# Fitting a minibinder to a Streptomyces DUF4365 domain

Burying a nonpolar side chain releases ordered water, but burying a polar one costs it its hydration. A site on this DUF4365 domain-containing protein from Streptomyces poses both problems at once: its strands expose aliphatic and aromatic groups, bordered by charged and polar residues that a helical, 63-residue binder must also accommodate.

Target sequence: MVGAVWGEGGLLGRDYDEGACKPDDGADRSHETRALLERHGHIVQEVEGGSDFGEDLYVSFVRNGRRTGDLIAVQVKGGLSFRRASGYAVSTKKHADDWRISNVPVVCVVYDPDMKKLYWANASQQLRVAKADGKAIRSIRVGESDVLDDRTVDDFVRDVR

Starting binder: VADDAERSAALLREFDELERKIPNPLEYKIVRNLKEQYERGGMSDDDLRVFLEDLQALLNRAQ

The two are predicted to dock like this:
């Protein structure tokens, strides 16, 4: 895919092929997230072009060949701009209240292109905890220890519920 | 065939019914997006039913 899309000089601040701008790196990282979850038997539906509320995927969890009855909405982000001194931060933009009150948990997934790893956080849970503490937050913190991969996906399914 | 079309119409009517009951904007948009993907041929009848049942279960638990 690299070099097959519109590339531009500003992305990632690197030497690169000047052939084209990249119109949507998000599609690649959404595909990675989808492939992981489907490989483990979960049912995934992509939202083409993203949703008005920021999410890219809907996921129905499956355990031991049976649906658990749990549904989540996933927002996938990629690139170094989300990186902080420790972990990552994802802006809620205008969605904080909707993500907080939704009965469908909103999960943030961040792809770090240097580490080549996915990391995750339950955004709805962070927003609910902050509200209970009398705080308004505008970003979701994603920890470096919360890796999403073949080894952790079962823990992810357990923990995001 | 005709049975398949009737099943699709029944599933979509169930989603329409669900859509009318949902007060939360994000959950409402999920229903709309799923219906649109299904109508474009981007998901199976089985997958649409999975998400319908998940949403119904969530709404039941929320009450």
């Amino acid at each position: 895919m690299v070099g097959a899309v519109w590339g531009e000089g500003g992305l990632l601040g690197r030497d690169y092929d000047e052939g084209a701008c990249k119109p949507d790196d998000g599609a690649d990282r959404s595909h990675e997230t989808r492939a992981l979850l489907e490989r483990h038997g979960h049912i995934v539906q992509e939202v083409e072009g993203g949703s008005d509320f920021g999410e890219d995927l809907y996921v129905s969890f499956v355990r031991n060949g049976r649906r658990t009855g749990d549904l989540i909405a996933v927002q996938v982000k990629g690139g170094l701009s989300f990186r902080r001194a420790s972990g990552y931060a994802v802006s809620t933009k205008k969605h904080a209240d909707d993500w907080r009150i939704s009965n469908v948990p909103v999960v943030c997934v961040v792809y770090d292109p240097d580490m080549k790893k996915l990391y995750w956080a339950n955004a709805s849970q962070q927003l609910r905890v902050a509200k209970a503490d009398g705080k308004a937050i505008r970003s979701i913190r994603v920890g470096e220890s919360d890796v999403l991969d073949d080894r952790t996906v079962d823990d992810f399914v357990r923990d995001v519920r | 065939v005709a049975d398949d079309a009737e099943r699709s119409a029944a599933l979509l009517r169930e989603f329409d019914e669900l859509e009318r009951k949902i007060p939360n904007p994000l959950e409402y948009k999920i229903v709309r997006n799923l219906k649109e993907q299904y109508e474009r041929g981007g998901m199976s009848d089985d997958d649409l039913r999975v998400f319908l049942e998940d949403l119904q279960a969530l709404l039941n638990r929320a009450q």

All structures and binding outcomes here are computed, not measured. Each variant is made from, and compared with, the parent sequence, meaning the best design so far. Substitutions always refer to the binder.

## 1. K29Y

K29, in the binder's second helix, packs against target D52 and F53 and forms a salt bridge with D52. Variant K29Y shows no change in predicted affinity and is not kept. Tyrosine lies against target S51, D52 and F53, so broader packing may offset the lost charge pair.

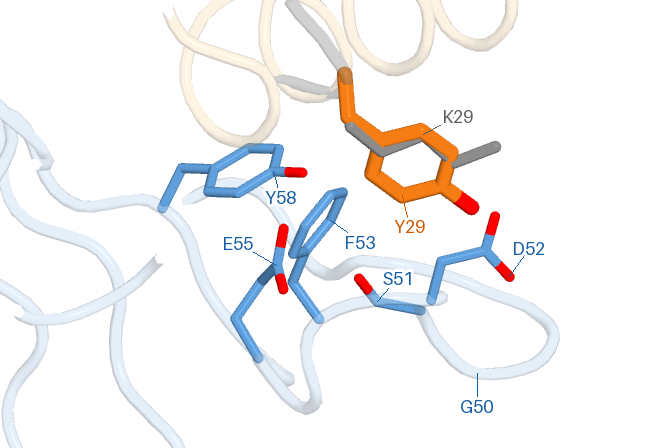
K29Y near target S51, D52 and F53, with the old side chain gray, the new one orange and target residues blue. Each close-up shows one of several predicted models, with close polar atoms joined by dashes; only those that persist from model to model count as bonds in the text.

## 2. Q37T, V50N and F51Y

Binder Q37 rests on target Q45. In the third helix, V50 contacts target I43 and R67, while F51 sits among target I43, Q45, Y58, V59 and L71. Against the parent, this variant likely loses on binding.

T37 only grazes Q45. N50 hydrogen bonds to R67 and Y51 to the Q45 backbone, but the ring leaves Y58 and V59. New polar bonds may be poor compensation for nonpolar packing, although no substitution is tested separately.

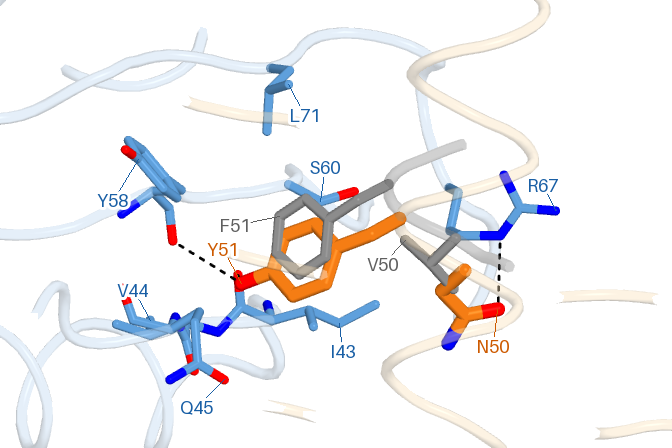
F51Y and V50N near target I43, Q45, Y58 and R67.

## 3. L34F

L34, in the second helix, packs against target Q45 and Y58. Predicted binding by the L34F variant trails the parent's by a wide margin. Phenylalanine keeps both partners, but binder F51 loses target V59 and binder D54 loses target L71. The larger ring probably crowds the neighboring helix out of position.

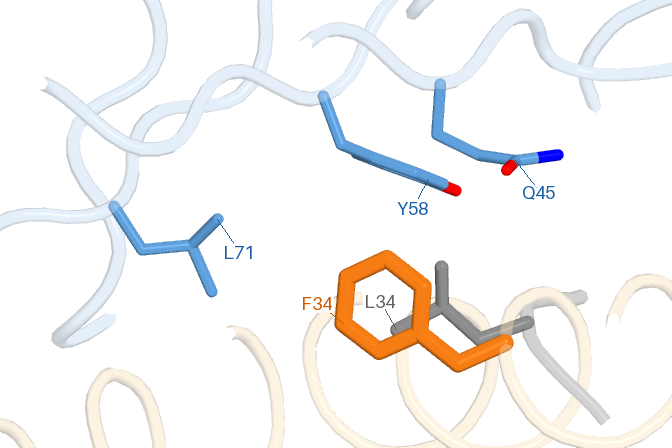
L34F beside target Q45, Y58 and L71.

## 4. Q37E

Q37 lies farther along the second helix, against target Q45. Given Q37E, the variant is expected to surpass the parent in binding, and it becomes the new parent.

Glutamate only brushes target residues Q45 through E48. Binder G42 gains a backbone hydrogen bond to Q45, while binder P25 and L26 leave target F53, and binder K29 stops packing on target D52. The binder may sit slightly differently, since the glutamate's own contacts do not explain the gain.

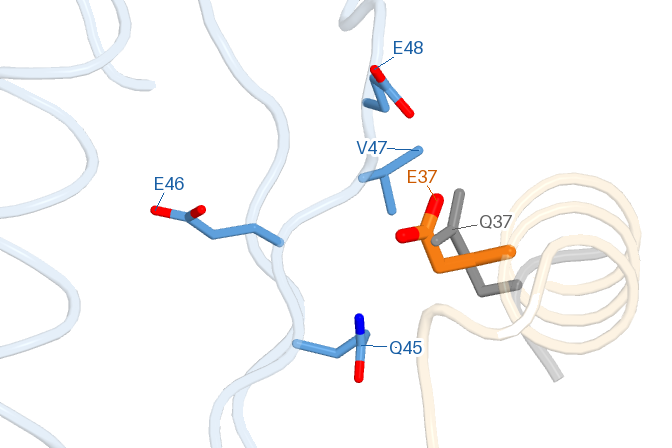
Q37E beside target Q45, E46, V47 and E48.

## 5. E27N, R49E and L58W

Binder E27 hydrogen bonds to target S102 and N103, R49 has no consistent partner, and L58 packs against target L71. The probable result is a severe impairment of binding. No reliable bound arrangement emerges. Tryptophan's bulk, lost hydrogen bonds or the charge reversal could each contribute.

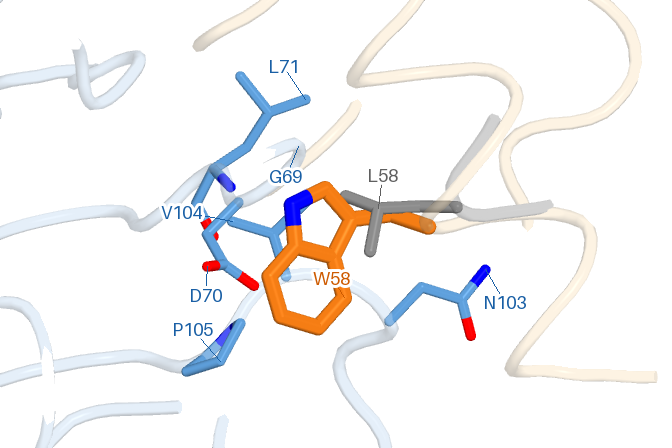
L58W near target L71, N103 and V104.

## 6. N24D, K35R and D54L

N24, in the loop before the binder's second helix, touches target S102, and K35 has no regular contact. Binder D54 hydrogen bonds to target S60, pairs with R67 and packs against L71. Predicted affinity is essentially unchanged, so the parent stays.

D24 adds a hydrogen bond to S102, L54 packs against S60, G69 and L71, and R35 remains unengaged. However, position 54 gives up its polar bonds, and binder E27 loses its hydrogen bonds to target N103. Gains and losses may cancel.

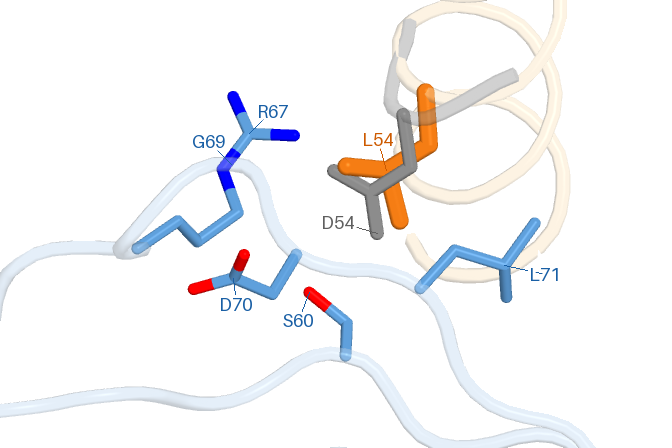
D54L among target S60, R67, G69 and L71.

## 7. L34V, R40N and V50Y

Binder L34 contacts target Q45 and Y58, R40 grazes target E48, and V50 meets target I43 and R67. Against the parent, this variant likely loses heavily on binding. Its position on the target cannot be modelled with confidence. It shortens a packing side chain, removes a positive charge and adds a large ring, and these effects cannot be separated.

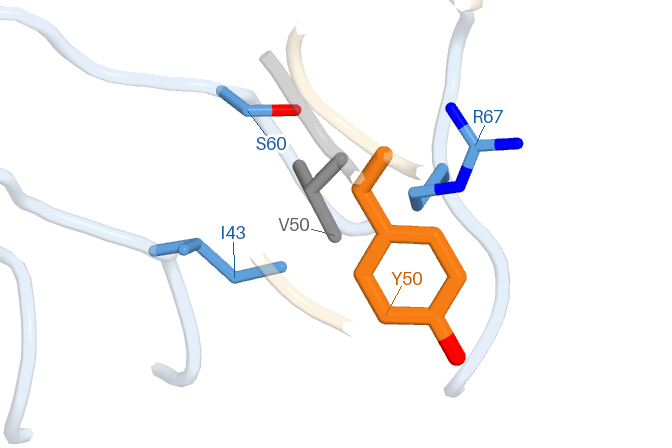
V50Y near target I43, S60 and R67.

## 8. N24Y, L58Y and R61S

Binder N24 touches target S102, L58 rests on target L71, and R61 hydrogen bonds to the target G69 backbone. The variant's predicted binding trails that of the parent.

The tyrosine at binder position 58 packs against L71, N103 and V104 and hydrogen bonds to the L71 backbone. Y24, however, merely skims target I101 and N103, and S61 loses contact. These losses may outweigh the added packing.

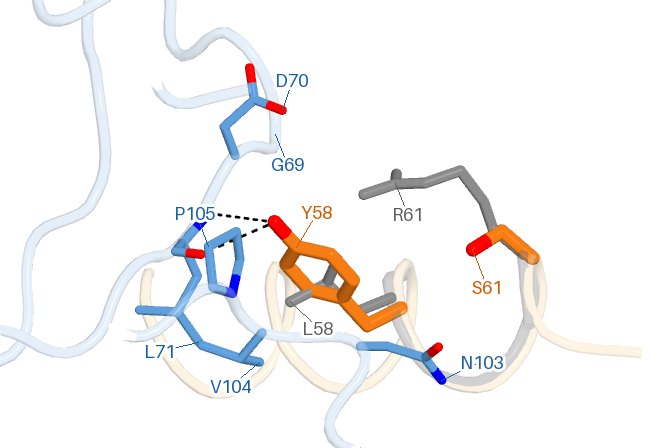
L58Y and R61S near target G69, L71, N103 and V104.

## 9. N24D, E27A and D54L

Binder N24 and E27 both contact the target loop containing S102 and N103, while D54 engages target S60, R67 and L71. With these substitutions, the variant is expected to bind better than the parent, and all three are carried forward.

D24 hydrogen bonds to S102 and the N103 backbone, and L54 packs against S60, G69 and L71. A27 makes little contact, but binder P25 and L26 now reach target I101 and V104, respectively. Variant 6 shares N24D and D54L, so trimming E27 may be what lets this end settle, although that variant also differs by K35R.

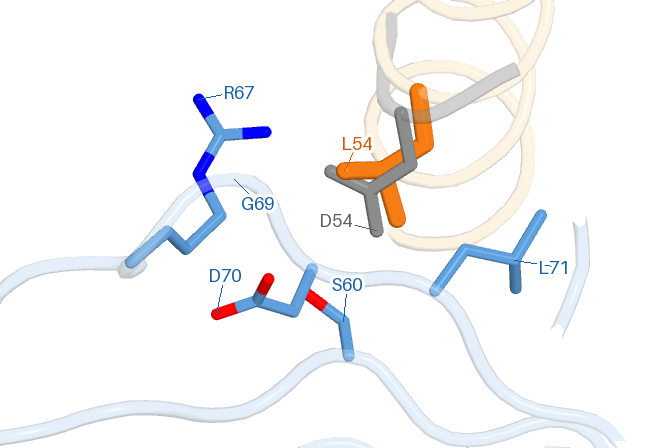
D54L against target S60, R67, G69 and L71.

## 10. L34E, E53R and L58F

Binder L34 packs against target Y58, E53 forms a salt bridge with target R67, and L58 now touches target N103. A large impairment of binding is probable, and the prediction offers no dependable placement. Burying a carboxylate at position 34 and setting arginine against R67 are both plausible costs; the phenylalanine's share is unknown.

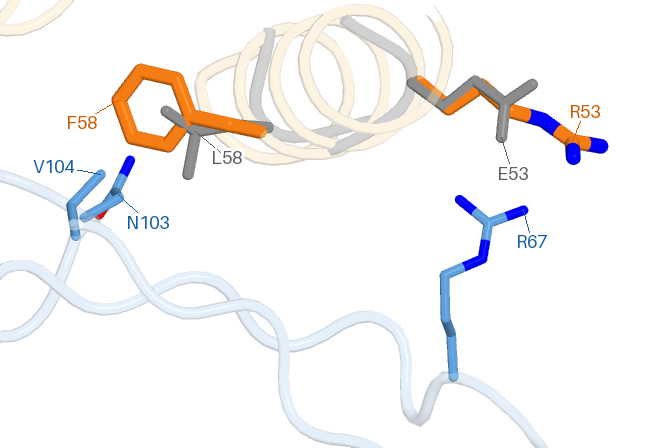
L58F and E53R overlaid on the parent's pose, near target R67, N103 and V104.

## 11. L54M

Binder L54 fits against target S60, G69 and L71. Variant L54M shows a loss in predicted affinity. Methionine keeps G69 and L71 but loses S60, suggesting that branched leucine fills this space better than a flexible, unbranched chain.

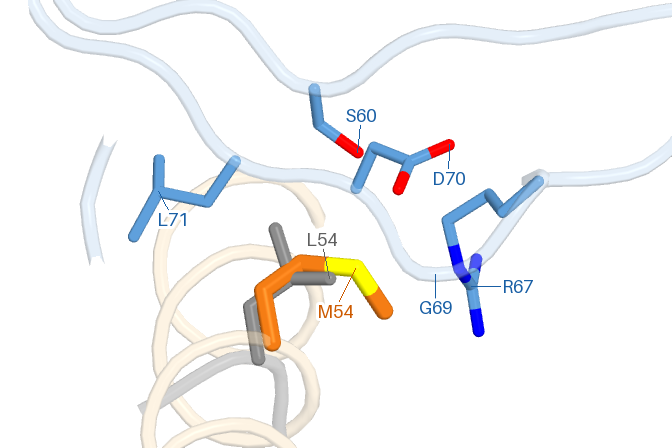
L54M among target S60, G69 and L71.

## 12. N33D

N33, in the binder's second helix, packs against target V47 and Y58 and hydrogen bonds to Y58. Against the parent, N33D likely wins on binding, and it is adopted.

Aspartate keeps these contacts despite lying near the like charge of target D56, and binder K29 gains a hydrogen bond to Y58. A carboxylate may accept the tyrosine's hydrogen bond more strongly than an amide does, while K29, paired with D56, may temper the repulsion.

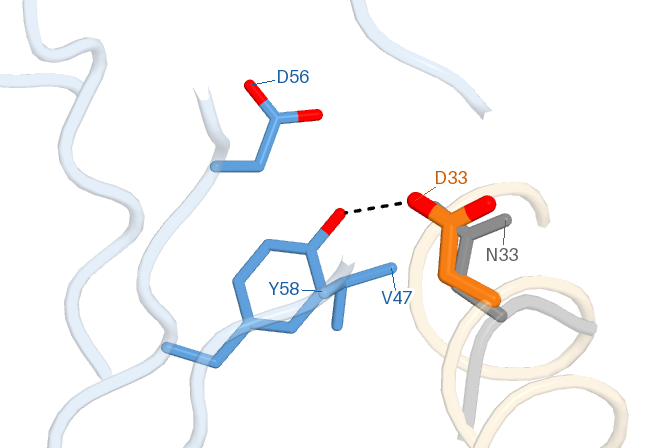
N33D beside target V47, D56 and Y58.

## 13. K21N

K21, in the binder's first helix, makes no lasting contact with the target. Predicted binding by K21N resembles that of the parent, which is retained. Asparagine is equally unengaged, as befits a position outside the interface.

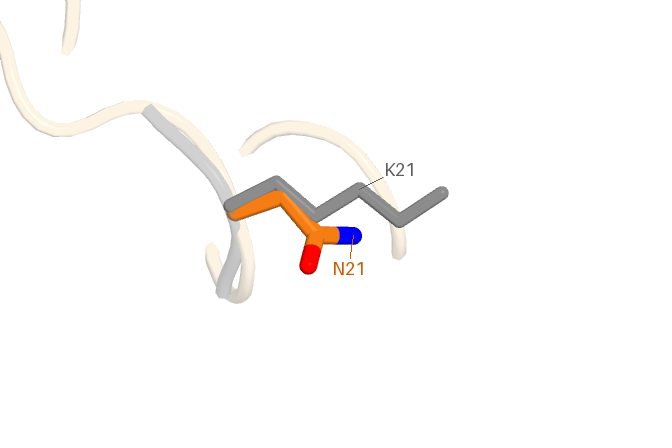
K21N, with no target residue close enough to be drawn.

## 14. G42R, D46A and D47S

G42, in the loop before the binder's third helix, makes a backbone hydrogen bond to target Q45. Binder D46 has no steady partner, and D47 grazes target I43 and Q45. The variant is expected to equal the parent in binding and is set aside.

R42 keeps the backbone bond and adds a salt bridge with target E48, while A46 and S47 contribute little contact. Binder K29 loses its salt bridge with target D56, so one charge pair may simply replace another.

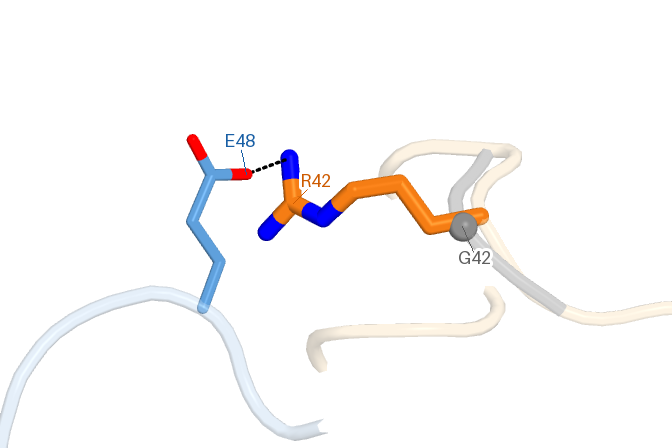
G42R near target E48.

## 15. D24N

Binder D24 hydrogen bonds to target S102 and the N103 backbone. Restoring asparagine probably impairs binding greatly. N24 makes neither bond, and binder P25 and L26 lose their packing on target I101 and V104. This single substitution suggests that, in the present parent, the carboxylate anchors the start of the second helix.

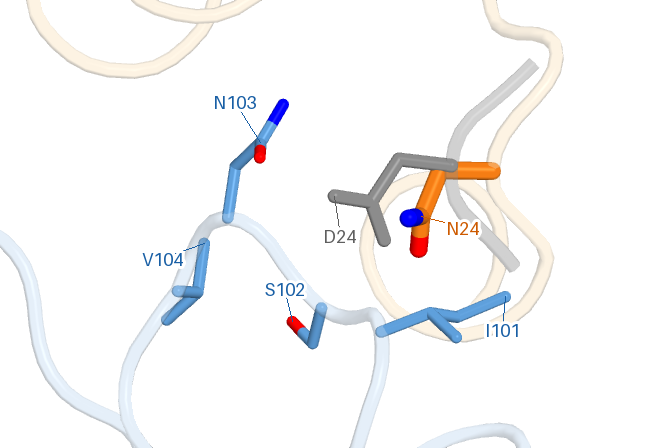
D24N beside target I101, S102, N103 and V104.

## 16. R40Q

R40, late in the binder's second helix, makes only glancing contact with target E48. Variant R40Q shows a large loss in predicted affinity, with no trustworthy bound structure. So light a contact hardly explains the result, but the positive charge may matter at longer range, near the target's acidic residues.

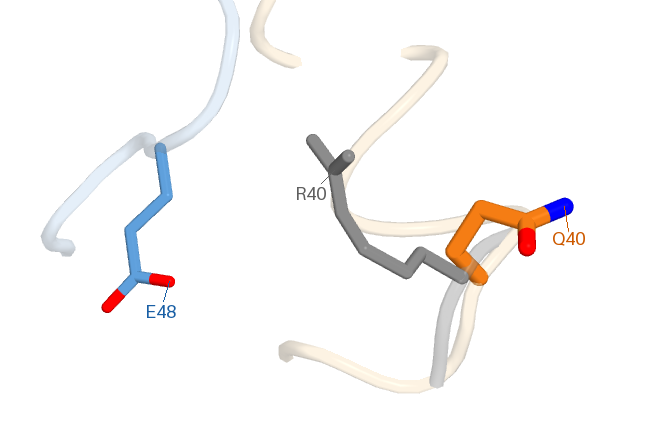
R40Q overlaid on the parent's pose, near target E48.

## 17. G42R

Binder G42, which bonds to target Q45 through its backbone, is now substituted alone. G42R likely ties with the parent on binding, so glycine stays. Arginine preserves the backbone bond and again pairs with target E48. This peripheral salt bridge may barely repay the cost of desolvating and ordering the side chain.

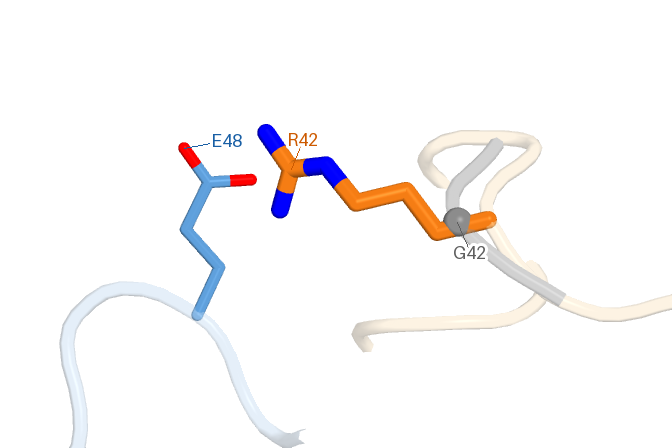
G42R alone, beside target E48.

## 18. R40K

Binder R40 sits at the fringe of target E48. Predicted binding by R40K resembles that of the parent, and arginine is retained. Lysine makes the same faint contact. Together with R40Q, and consistent with the variant containing R40N, this suggests that positive charge matters more here than side-chain shape.

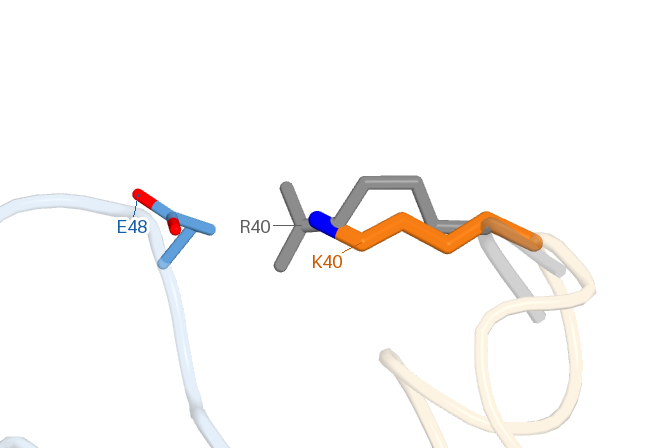
R40K near target E48.

## What the target wants from a binder

The best design is variant 12, which carries N24D, E27A, N33D, Q37E and D54L. Its modelled interface is confident, and its predicted binding is far better than that of the starting sequence.

Final binder: VADDAERSAALLREFDELERKIPDPLAYKIVRDLKEEYERGGMSDDDLRVFLELLQALLNRAQ

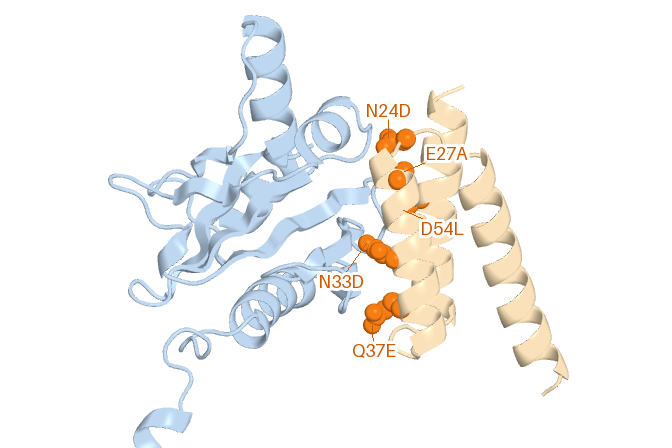
The final complex, with the target pale blue, the binder pale orange and side chains that differ from the start as orange spheres.

The predictions favor a closely fitted nonpolar center. Binder I30, L34 and F51 cover target Y58, with F51 also reaching I43, V59 and L71. Binder V50 meets target I43, and L54 and L55 pack against target L71. Leucine is preferred to phenylalanine at position 34 and to methionine at 54.

Around this center, they favor aspartate at binder position 24 for the target's S102–N103 loop, accompanied by a small residue at 27. Aspartate at 33 suits target Y58, with binder K29 nearby to pair with target D56. Glutamate is favored at 37, as is arginine or lysine at 40, while binder E53 pairs with target R67.

The changes to avoid are extra bulk at 34, an amide at 24 and loss of the positive charge at 40. Aromatic residues at binder position 58 and substitutions at 50 appear only in variants predicted to bind worse, though never alone. An added contact is no guarantee of benefit: the salt bridge from position 42 leaves predicted affinity unchanged.